# What a nanobody needs to hold a bacterial plasmid stabilization protein

The target is a plasmid stabilization protein from Bacteria; the chain shown may be one domain of it. The binder is a nanobody, and each chain is numbered sequentially from its first residue.

Target sequence: MAYQIEITPTALEALKAPTDRRTRNMIIRRIDALDKEPEKQGKPLRGWLAGFMSIRAAGQRYRVVFRIETDKKLVSVYMVGIRKEGSRRDVYALAARLVQRGLL

Starting nanobody: QVQLQESGGGLVQAGGSLRLSCAASGSIESIIAMGWYRQAPGKEREFVAGIIGPNIKLYADSVKGRFTISRDNAKNTVYLQMNSLKPEDTAVYYCAVVGENDDVVLNLRFGEAEYWGQGTQVTVSS

In silico complex, binder last:
């Protein structure tokens, strides 16, 4: 029933960006909760990020971008970052650029 | 303060499997992450696999798909199931832990962990 959770090097590096330990711990705890019914917790993404899902973390500021492999009972976390609509530093903009380059 | 005891190493043929265990004892309430590192003769110690909290796992590229890390939350014990072993996996394997007061991300990935075990030898013959 429970999913395994893996985090990529890119997503792990992104956890450095929060400057305080409390925010990092909140994000980690939110990711931990993806082990149960991950498909019901987030929203599917579109466009370049089709096939990925996202959830909110640390209140409304952060997003976790992940993929579910139901056949393997696996959640893979690919990106963590701030939602900043319209910004090049926006988490979805960053993730999309990495997908376009074949780096996700 | 924290004592780590590795076990499960040994000699195995290429293609075989081993299961390593690392039991933590002592002042364990502050442990957030546990991981495995290895050091082959004449090489630098390298990260193998880690687990953050109860369920978040990460692997070095060289072992992904072959090794599986898991944690028994009740016993503060972490396991490393090593399948499809290759001679290149021959090394002393070290367990390490990172406490809640440290930067878990940096310390776990870069081998700056707070406490280390004494290591267990894994030898894979061709």
């Amino acid at each position: 029933m429970a999913y395994q959770i893996e985090i990529t090097p890119t997503a792990l590096e992104a956890l450095k960006a929060p400057t305080d330990r409390r925010t990092r711990n909140m994000i980690i705890r939110r990711i931990d909760a993806l082990d149960k019914e991950p498909e019901k917790q987030g929203k599917p993404l579109r466009g370049w990020l089709a096939g990925f899902m996202s959830i909110r973390a640390a209140g409304q500021r952060y997003r976790v971008v992940f993929r579910i492999e139901t056949d393997k009972k696996l959640v893979s976390v690919y990106m963590v970052g701030i939602r900043k609509e319209g910004s090049r530093r926006d988490v979805y903009a960053l993730a999309a650029r990495l997908v376009q380059r074949g780096l996700l | 303060q924290v004592q780590l005891q590795e076990s499960g190493g040994g000699l195995v043929q290429a293609g075989g499997s081993l299961r390593l265990s690392c039991a933590a004892s002592g002042s364990i309430e502050s442990i957030i992450a546990m991981g495995w590192y290895r050091q082959a003769p004449g090489k630098e110690r390298e990260f193998v696999a880690g687990i953050i909290g109860p369920n978040i796992k990460l692997y070095a590229d060289s072992v992904k798909g072959r090794f599986t890390i898991s944690r028994d939350n009740a016993k503060n014990t972490v396991y490393l199931q090593m399948n499809s072993l290759k001679p290149e996996d021959t090394a002393v394997y070290y367990c390490a832990v990172v406490g809640e007061n440290d930067d878990v991300v940096l310390n776990l990935r870069f081998g700056e962990a707070e406490y280390w075990g004494q290591g267990t030898q894994v030898t894979v013959s061709s």

The site on the target joins a strand, Gln4 to Ile7, to helical residues running from Leu12 to Asp35. It offers greasy side chains (Ile5, Ile7, Leu12, Ile28, Ile31), acids (Glu6, Asp32, Asp35) and bases (Lys16, Arg21, Arg24, Arg29). In the starting model, the binder's CDR2 lies along the strand and reaches Asp32, while its CDR3 covers the helices.

Every structure here is a computer model, and every binding effect is a prediction made from such models, not a measurement. Each mutant is compared with the best design so far, called the reference. The starting nanobody is the first reference.

## 1. Ile56His + Val105Tyr

Problem: Two greasy binder residues, Ile56 in CDR2 and Val105 in CDR3, become polar-edged rings. Can the interface take them?

Solution: Predicted binding is far weaker, so the reference stands. There, Ile56 sits against the target's Ile7, Ile28, Ile31 and Asp32, and Val105 against Leu12 and Leu15. For the mutant, the model settles on no reliable placement. Swapping greasy side chains for more polar ones probably suits these neighbors poorly, but the two substitutions cannot be separated.

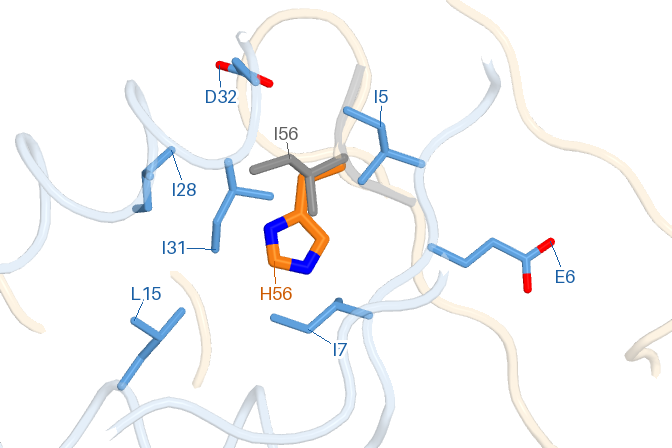
Close-up of Ile56His laid onto the earlier design's pose, with the old side chain gray, the new one orange, and target residues including Ile7, Ile28, Ile31 and Asp32 blue. Throughout, dashed lines are the polar contacts of just the one model drawn; the text follows the consensus of the predictions, so the two can differ.

## 2. Asn55Asp

Problem: Next door in CDR2, Asn55 becomes Asp, nearly the same shape but negatively charged. Does the charge matter?

Solution: It appears to, since predicted binding is far weaker and the reference is kept. Asn55 uses its side chain to hydrogen-bond the backbone of the target's Tyr3, and it also touches Ile5. With Asp the model finds no dependable pose. A likely reason is repulsion, as the target's Asp32 and Asp35 are close by.

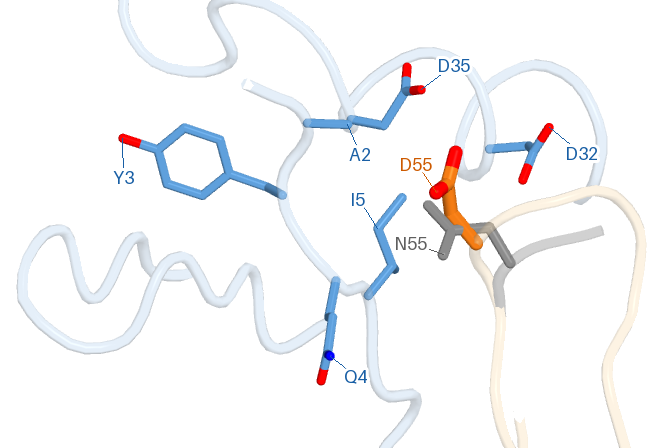
Close-up of Asn55Asp, with target residues including Tyr3, Ile5, Asp32 and Asp35.

## 3. Ile56Pro + Phe110Gly

Problem: Ile56 becomes the rigid Pro, and Phe110 in CDR3 loses its whole ring to Gly. How much does the interface feel it?

Solution: Predicted binding is weaker, and the reference does not change. Pro56 still meets the target's Ile7 and Asp32 and adds Ile5, but loses Ile28 and Ile31. Phe110 only grazes Glu13 and Lys16, and Gly110 reaches nothing steadily, while Val105 gains Arg24. The smaller greasy surface may explain the drop, though not which substitution causes it.

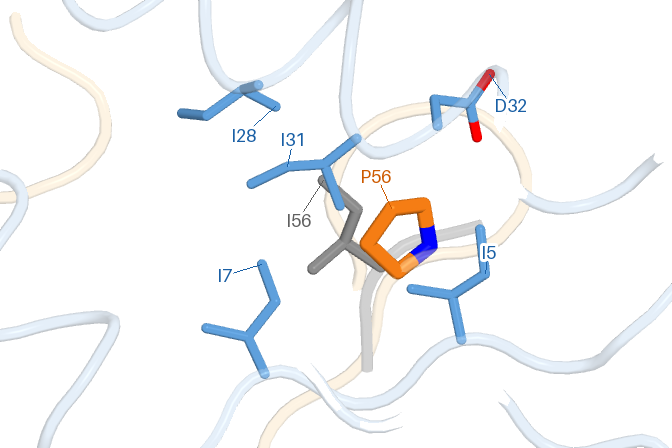
Close-up of Ile56Pro, with target residues Ile5, Ile7, Ile28, Ile31 and Asp32.

## 4. Ile56Arg + Tyr59Gly

Problem: Suppose Ile56 becomes a long, charged Arg while Tyr59, also in CDR2, shrinks to Gly. What follows?

Solution: Predicted binding is far weaker, and the reference remains. Ile56 had its isoleucine neighbors and Asp32, and Tyr59 lay against the target's Glu6; the mutant has no trustworthy pose in which to look for replacements. Placing a charge among isoleucines is a plausible cost, but losing the Tyr ring could contribute too.

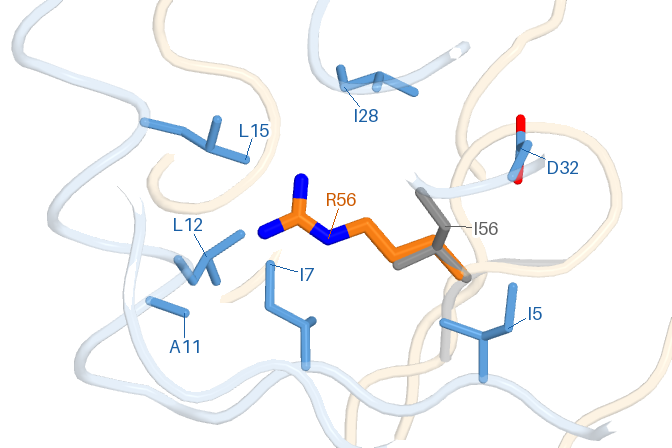
Close-up of Ile56Arg laid onto the earlier design's pose, with target residues including Ile5, Ile7, Ile28 and Asp32.

## 5. Ile56Leu + Phe110Leu

Problem: Now both changes stay greasy: Ile56 and Phe110 each become Leu. Is greasiness enough?

Solution: Not in this pair, for predicted binding is far weaker and the reference holds. Ile56 gives up a well-filled contact with Ile7, Ile28, Ile31 and Asp32, whereas Phe110 had only a marginal touch on Glu13 and Lys16. No confident placement emerges for either Leu, so the contacts do not explain the size of the fall.

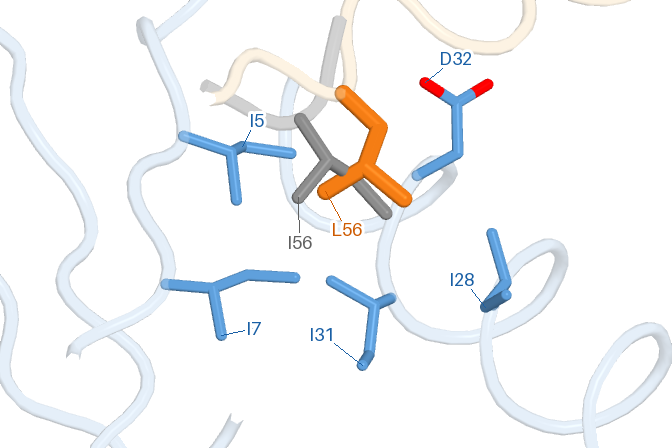
Close-up of Ile56Leu in the mutant that also carries Phe110Leu, with target residues Ile5, Ile7, Ile28, Ile31 and Asp32.

## 6. Ile56Leu + Val105Met

Problem: Leu56 returns, this time with Val105 changed to the longer, flexible Met. Does a different partner change the answer?

Solution: It does not: predicted binding is again far weaker, and the reference is unchanged. The contacts at stake are those of Ile56 with the isoleucines and Asp32, and those of Val105 with Leu12 and Leu15. The pose is once more unreliable. Leu56 is common to both failures, which casts suspicion on it, but it has not been tested alone.

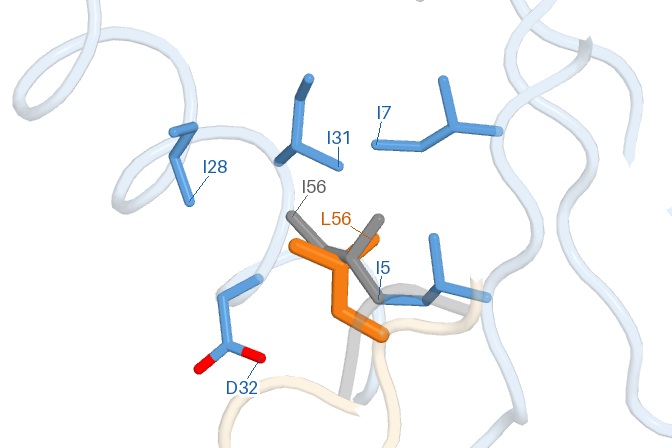
Close-up of Ile56Leu in the mutant that also carries Val105Met, with target residues Ile5, Ile7, Ile28, Ile31 and Asp32.

## 7. Pro54Arg

Problem: At the tip of CDR2, the compact Pro54 becomes a long, positive Arg. What might that do?

Solution: Predicted binding is far stronger, and this mutant becomes the reference. Pro54 merely rested on the target's Asp32. Arg54 keeps that contact, hydrogen-bonds Asp32 through its own backbone and also through its side chain, and forms a salt bridge with Asp35. The binder's Glu100 and Asp102 gain backbone hydrogen bonds to Arg24, though Val105 leaves Leu12 and Leu15. A positive charge facing two acids is the likely source of the gain.

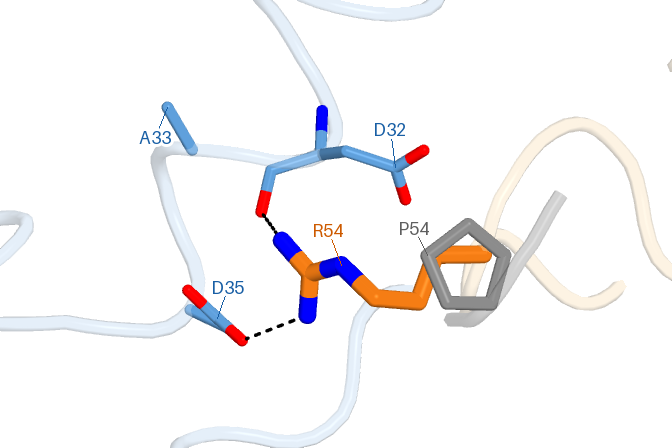
Close-up of Pro54Arg, with target residues Asp32, Ala33 and Asp35.

## 8. Ile56Phe

Problem: Ile56 becomes Phe, greasy but aromatic and larger. Is there room?

Solution: Apparently so, as predicted binding is about the same; the reference is retained. Phe56 still meets Ile5, Ile7, Ile28 and Ile31 but drops Asp32. Around it, Asn55 gains contacts with Gln4 and Ile5, while Arg54 loses both hydrogen bonds to Asp32. These gains and losses may roughly cancel.

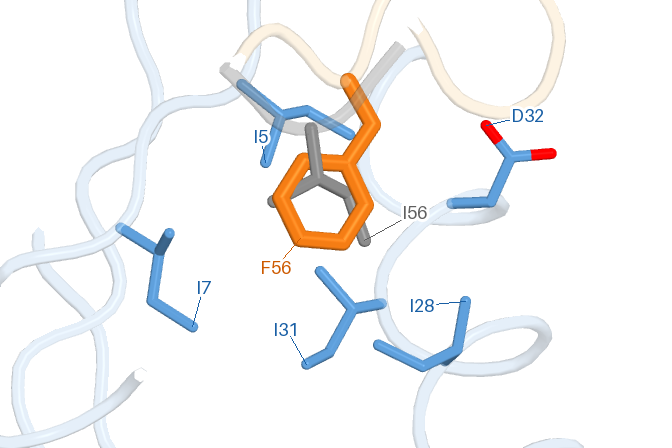
Close-up of Ile56Phe, with target residues Ile5, Ile7, Ile28, Ile31 and Asp32.

## 9. Leu106Phe

Problem: In CDR3, Leu106 becomes the bulkier Phe. Does extra greasy surface pay here?

Solution: Predicted binding hardly moves, and the reference stays. Leu106 only skims the target's Leu12; Phe106 skims Leu12 and Lys16. Elsewhere, the binder's Lys64 loses its salt bridge with Glu6. A larger side chain with so little to press against probably has little to add.

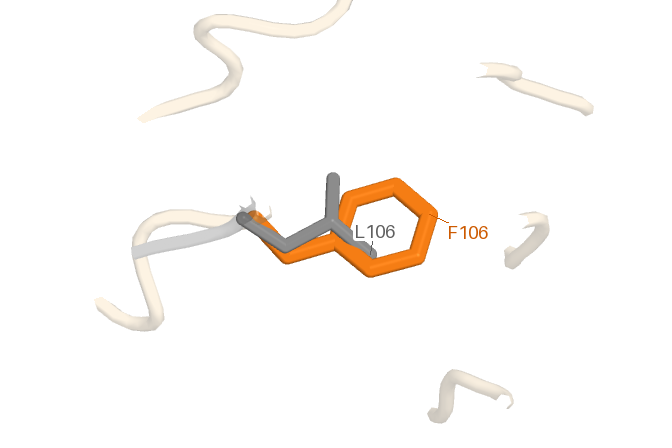
Close-up of Leu106Phe, where no target residue is close enough to be drawn.

## 10. Glu100Asn

Problem: Glu100, in CDR3, gives up its negative charge to become Asn. Is that charge needed beside so many target arginines?

Solution: Seemingly not, because predicted binding is about the same, and the reference carries on. Glu100 was held to Arg24 by its backbone, not by its charge. Asn100 makes no steady contact, and Asn101 loses its backbone bond to Arg21, but Asp102 gains a salt bridge with that same Arg21. That new charge pairing may compensate.

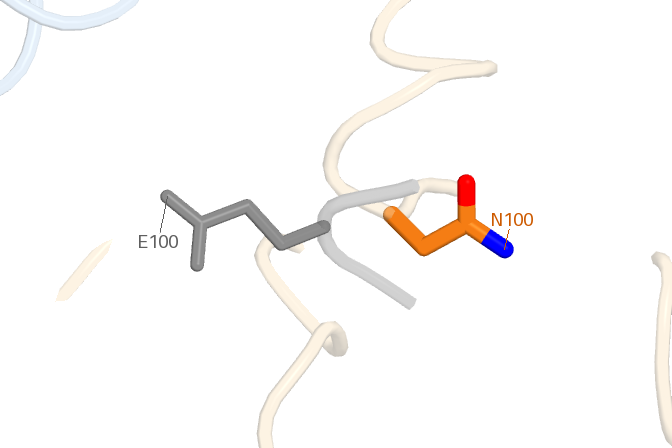
Close-up of Glu100Asn, with the old binder laid onto the new pose and no target residue close enough to be drawn.

## 11. Arg54Asn + Asn107Asp

Problem: Arg54 is cut back to the short, neutral Asn, and Asn107 in CDR3 becomes Asp. What is lost?

Solution: Predicted binding is weaker, so the reference is kept. Asn54 retains the backbone hydrogen bond to Asp32 but loses the side-chain bond, the packing and the salt bridge with Asp35. Asn107 had rested on Lys16, and Asp107 touches nothing steadily. A neutral Asn cannot replace Arg's charge pairing, which may account for some of the drop; Asn107Asp may account for the rest.

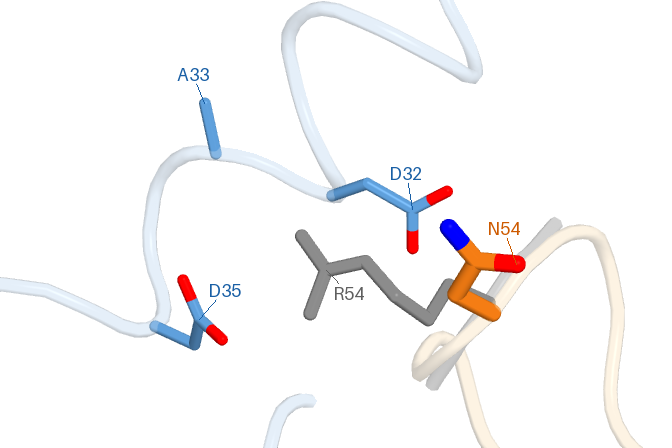
Close-up of Arg54Asn, with target residues Asp32, Ala33 and Asp35.

## 12. Ile52Leu + Asp103Glu

Problem: Two conservative swaps arrive together, Ile52Leu in CDR2 and Asp103Glu in CDR3. Does either shape or reach matter?

Solution: Predicted binding is about the same, and the reference is not replaced. Leu52 touches the same Leu12 and Ile28 as Ile52 did. Asp103 had a salt bridge with Arg21, whereas Glu103 just brushes Arg21 and Arg24. Keeping both greasiness and charge may be why so little changes.

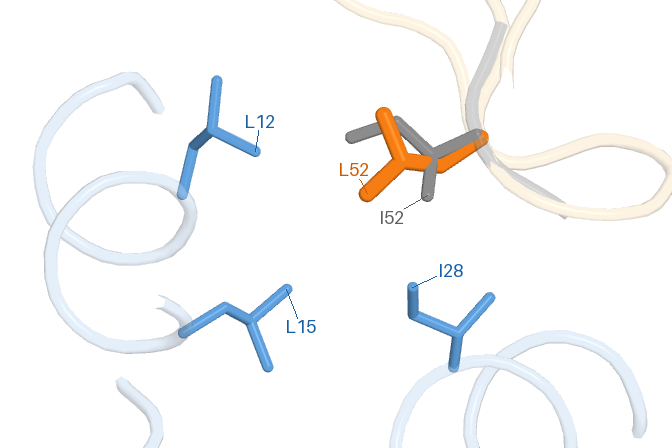
Close-up of Ile52Leu, with target residues Leu12, Leu15 and Ile28.

## 13. Ile56Val + Lys57Phe

Problem: Ile56 is trimmed to Val while its neighbor Lys57 trades a charged chain for an aromatic ring. What does CDR2 make of this?

Solution: Predicted binding is stronger, and the mutant becomes the reference. Val56 keeps Ile5, Ile7, Ile31 and Asp32, losing only Ile28. Lys57 had a side-chain hydrogen bond to Gln4 and backbone pairing with Ile5 and Ile7; Phe57 lies on Gln4 and keeps the pairing with Ile5. Phe's broader greasy surface may help, but the pair cannot be split.

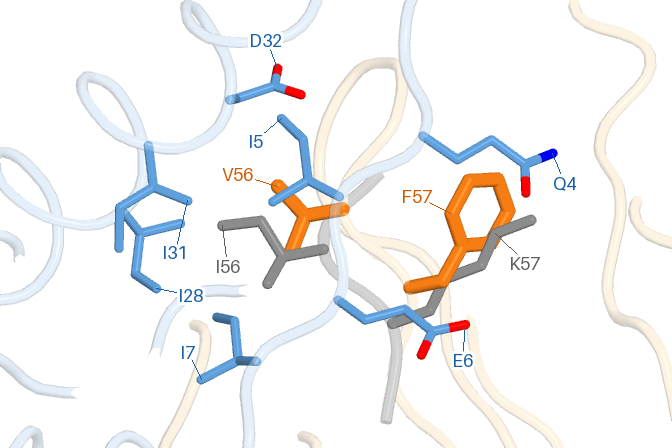
Close-up of Ile56Val and Lys57Phe, with target residues including Gln4, Ile5, Ile7, Ile31 and Asp32.

## 14. Asp103Glu

Problem: Asp103Glu comes back, now alone and in the new reference. Does one extra carbon matter here?

Solution: This time predicted binding is far weaker, and the reference survives. Asp103 touches Arg21 and Arg24 and forms a salt bridge with Arg24; Glu103 pairs with Arg21 instead. The backbone hydrogen bonds of Asp102 and Val104 to the target's Asn25 also vanish. The longer side chain may disturb a CDR3 arrangement that the earlier reference did not have.

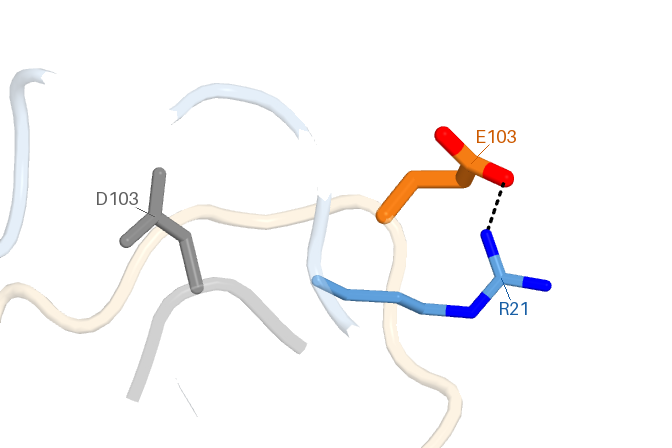
Close-up of Asp103Glu, with the old binder laid onto the new pose and target residue Arg21.

## 15. Asn55Ala + Val56Ile

Problem: Asn55 loses its polar group to become Ala, and Val56 returns to Ile. Is polarity at 55 worth keeping?

Solution: Predicted binding is stronger without it, and this mutant becomes the reference. Ala55 keeps its backbone bonds to Ile5 and Asp32 and its contact with Asp35, adds packing on Ile5, and loses only the side-chain hydrogen bond to Asp35. Ile56 touches the same residues as Val56. Small, greasy Ala may suit Ile5 better, yet Ile56 could equally be responsible.

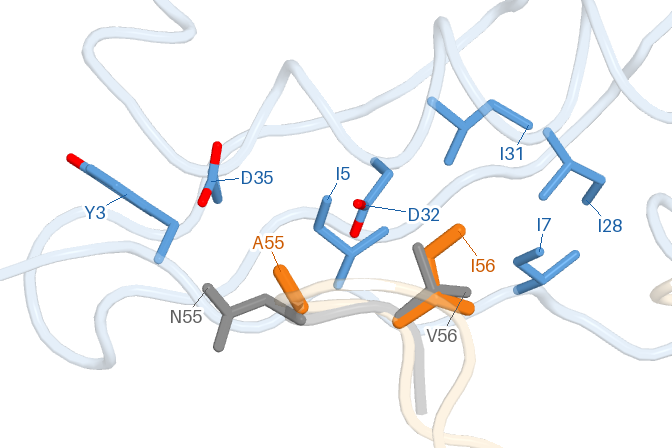
Close-up of Asn55Ala and Val56Ile, with target residues including Ile5, Ile7, Ile31, Asp32 and Asp35.

## 16. Asp102Arg

Problem: In CDR3, Asp102 flips from negative to positive as Arg. Should the target notice?

Solution: Barely, it seems: predicted binding is about the same, and the reference stays put. Both residues make one contact, a backbone hydrogen bond to Asn25. Since the side chain takes no part in that bond, its charge may matter little.

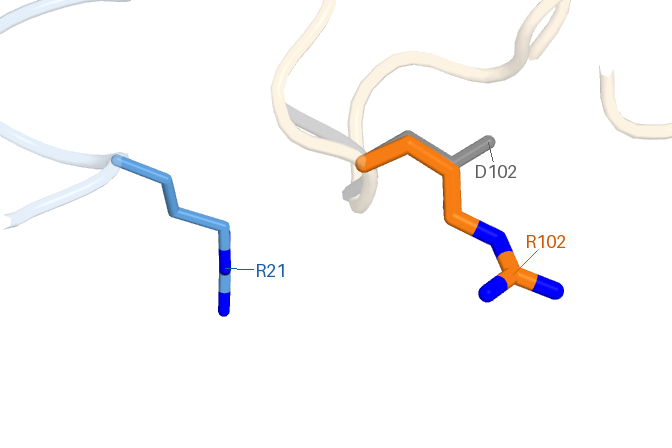
Close-up of Asp102Arg, with target residue Arg21.

## 17. Glu100Ala

Problem: Glu100 is reduced to Ala, losing both charge and length. Does the edge of CDR3 need them?

Solution: Predicted binding is about the same, and the reference is unchanged. Glu100 grazes the target's Asn25 and Arg29, and Ala100 still grazes Asn25. A side chain with so slight a hold probably has little to lose.

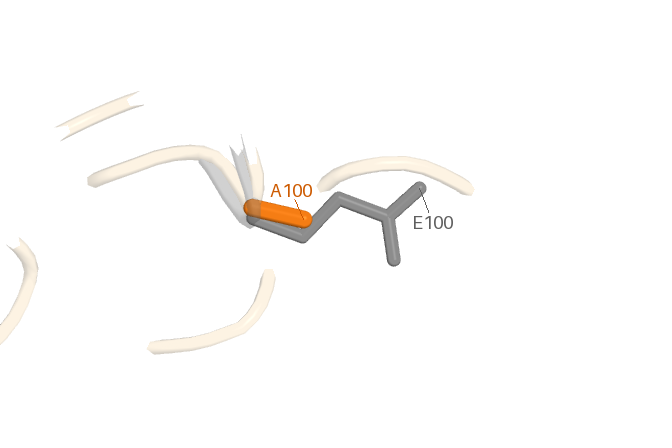
Close-up of Glu100Ala, where no target residue is close enough to be drawn.

## The best design

The overall best is the mutant from section 15. It differs from the starting nanobody by Pro54Arg, Asn55Ala and Lys57Phe, with Ile56 restored, and its predicted binding is far stronger.

Final sequence: QVQLQESGGGLVQAGGSLRLSCAASGSIESIIAMGWYRQAPGKEREFVAGIIGRAIFLYADSVKGRFTISRDNAKNTVYLQMNSLKPEDTAVYYCAVVGENDDVVLNLRFGEAEYWGQGTQVTVSS

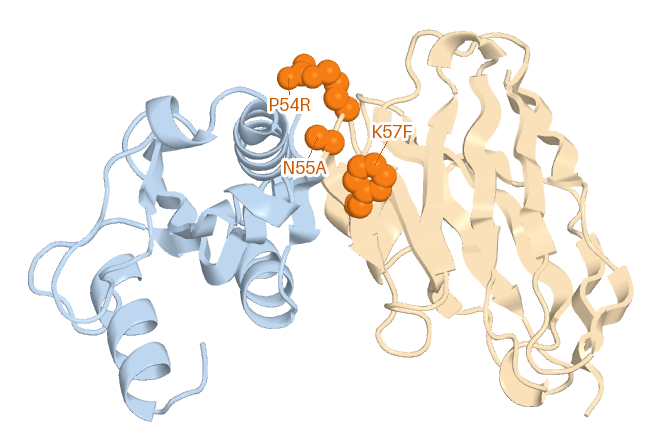
The whole final complex, target pale blue and binder pale orange, with the side chains that differ from the start shown as orange spheres.

## What this target wants from a binder

The predictions favor a CDR2 that carries most of the interface. Position 54 wants a long, positive side chain facing Asp32 and Asp35: Arg brings the clearest gain, and a mutant with Asn there is weaker. Position 55 should avoid negative charge; small Ala appears in the best design, though it arrived together with Ile56. Position 56 wants a greasy side chain against Ile5, Ile7 and Ile31. Ile serves well, and Phe is tolerated. Val appears in one improved pair, while His, Arg, Pro and Leu appear only in weaker pairs. Position 57 seems to welcome Phe over Gln4, with the doubt that it was tested only alongside Val56.

In CDR3, Asp103 is best left alone in the final setting, where it faces Arg21 and Arg24, even though Glu was harmless in an earlier pair. Positions 100, 102 and 106 tolerate change and promise little. Positions 105 and 110 remain open, since their substitutions came only in weaker pairs.

The broader lesson is to match charge to the acids at one end of CDR2, keep greasy side chains over the isoleucines, and expect little from side chains that hardly meet the target.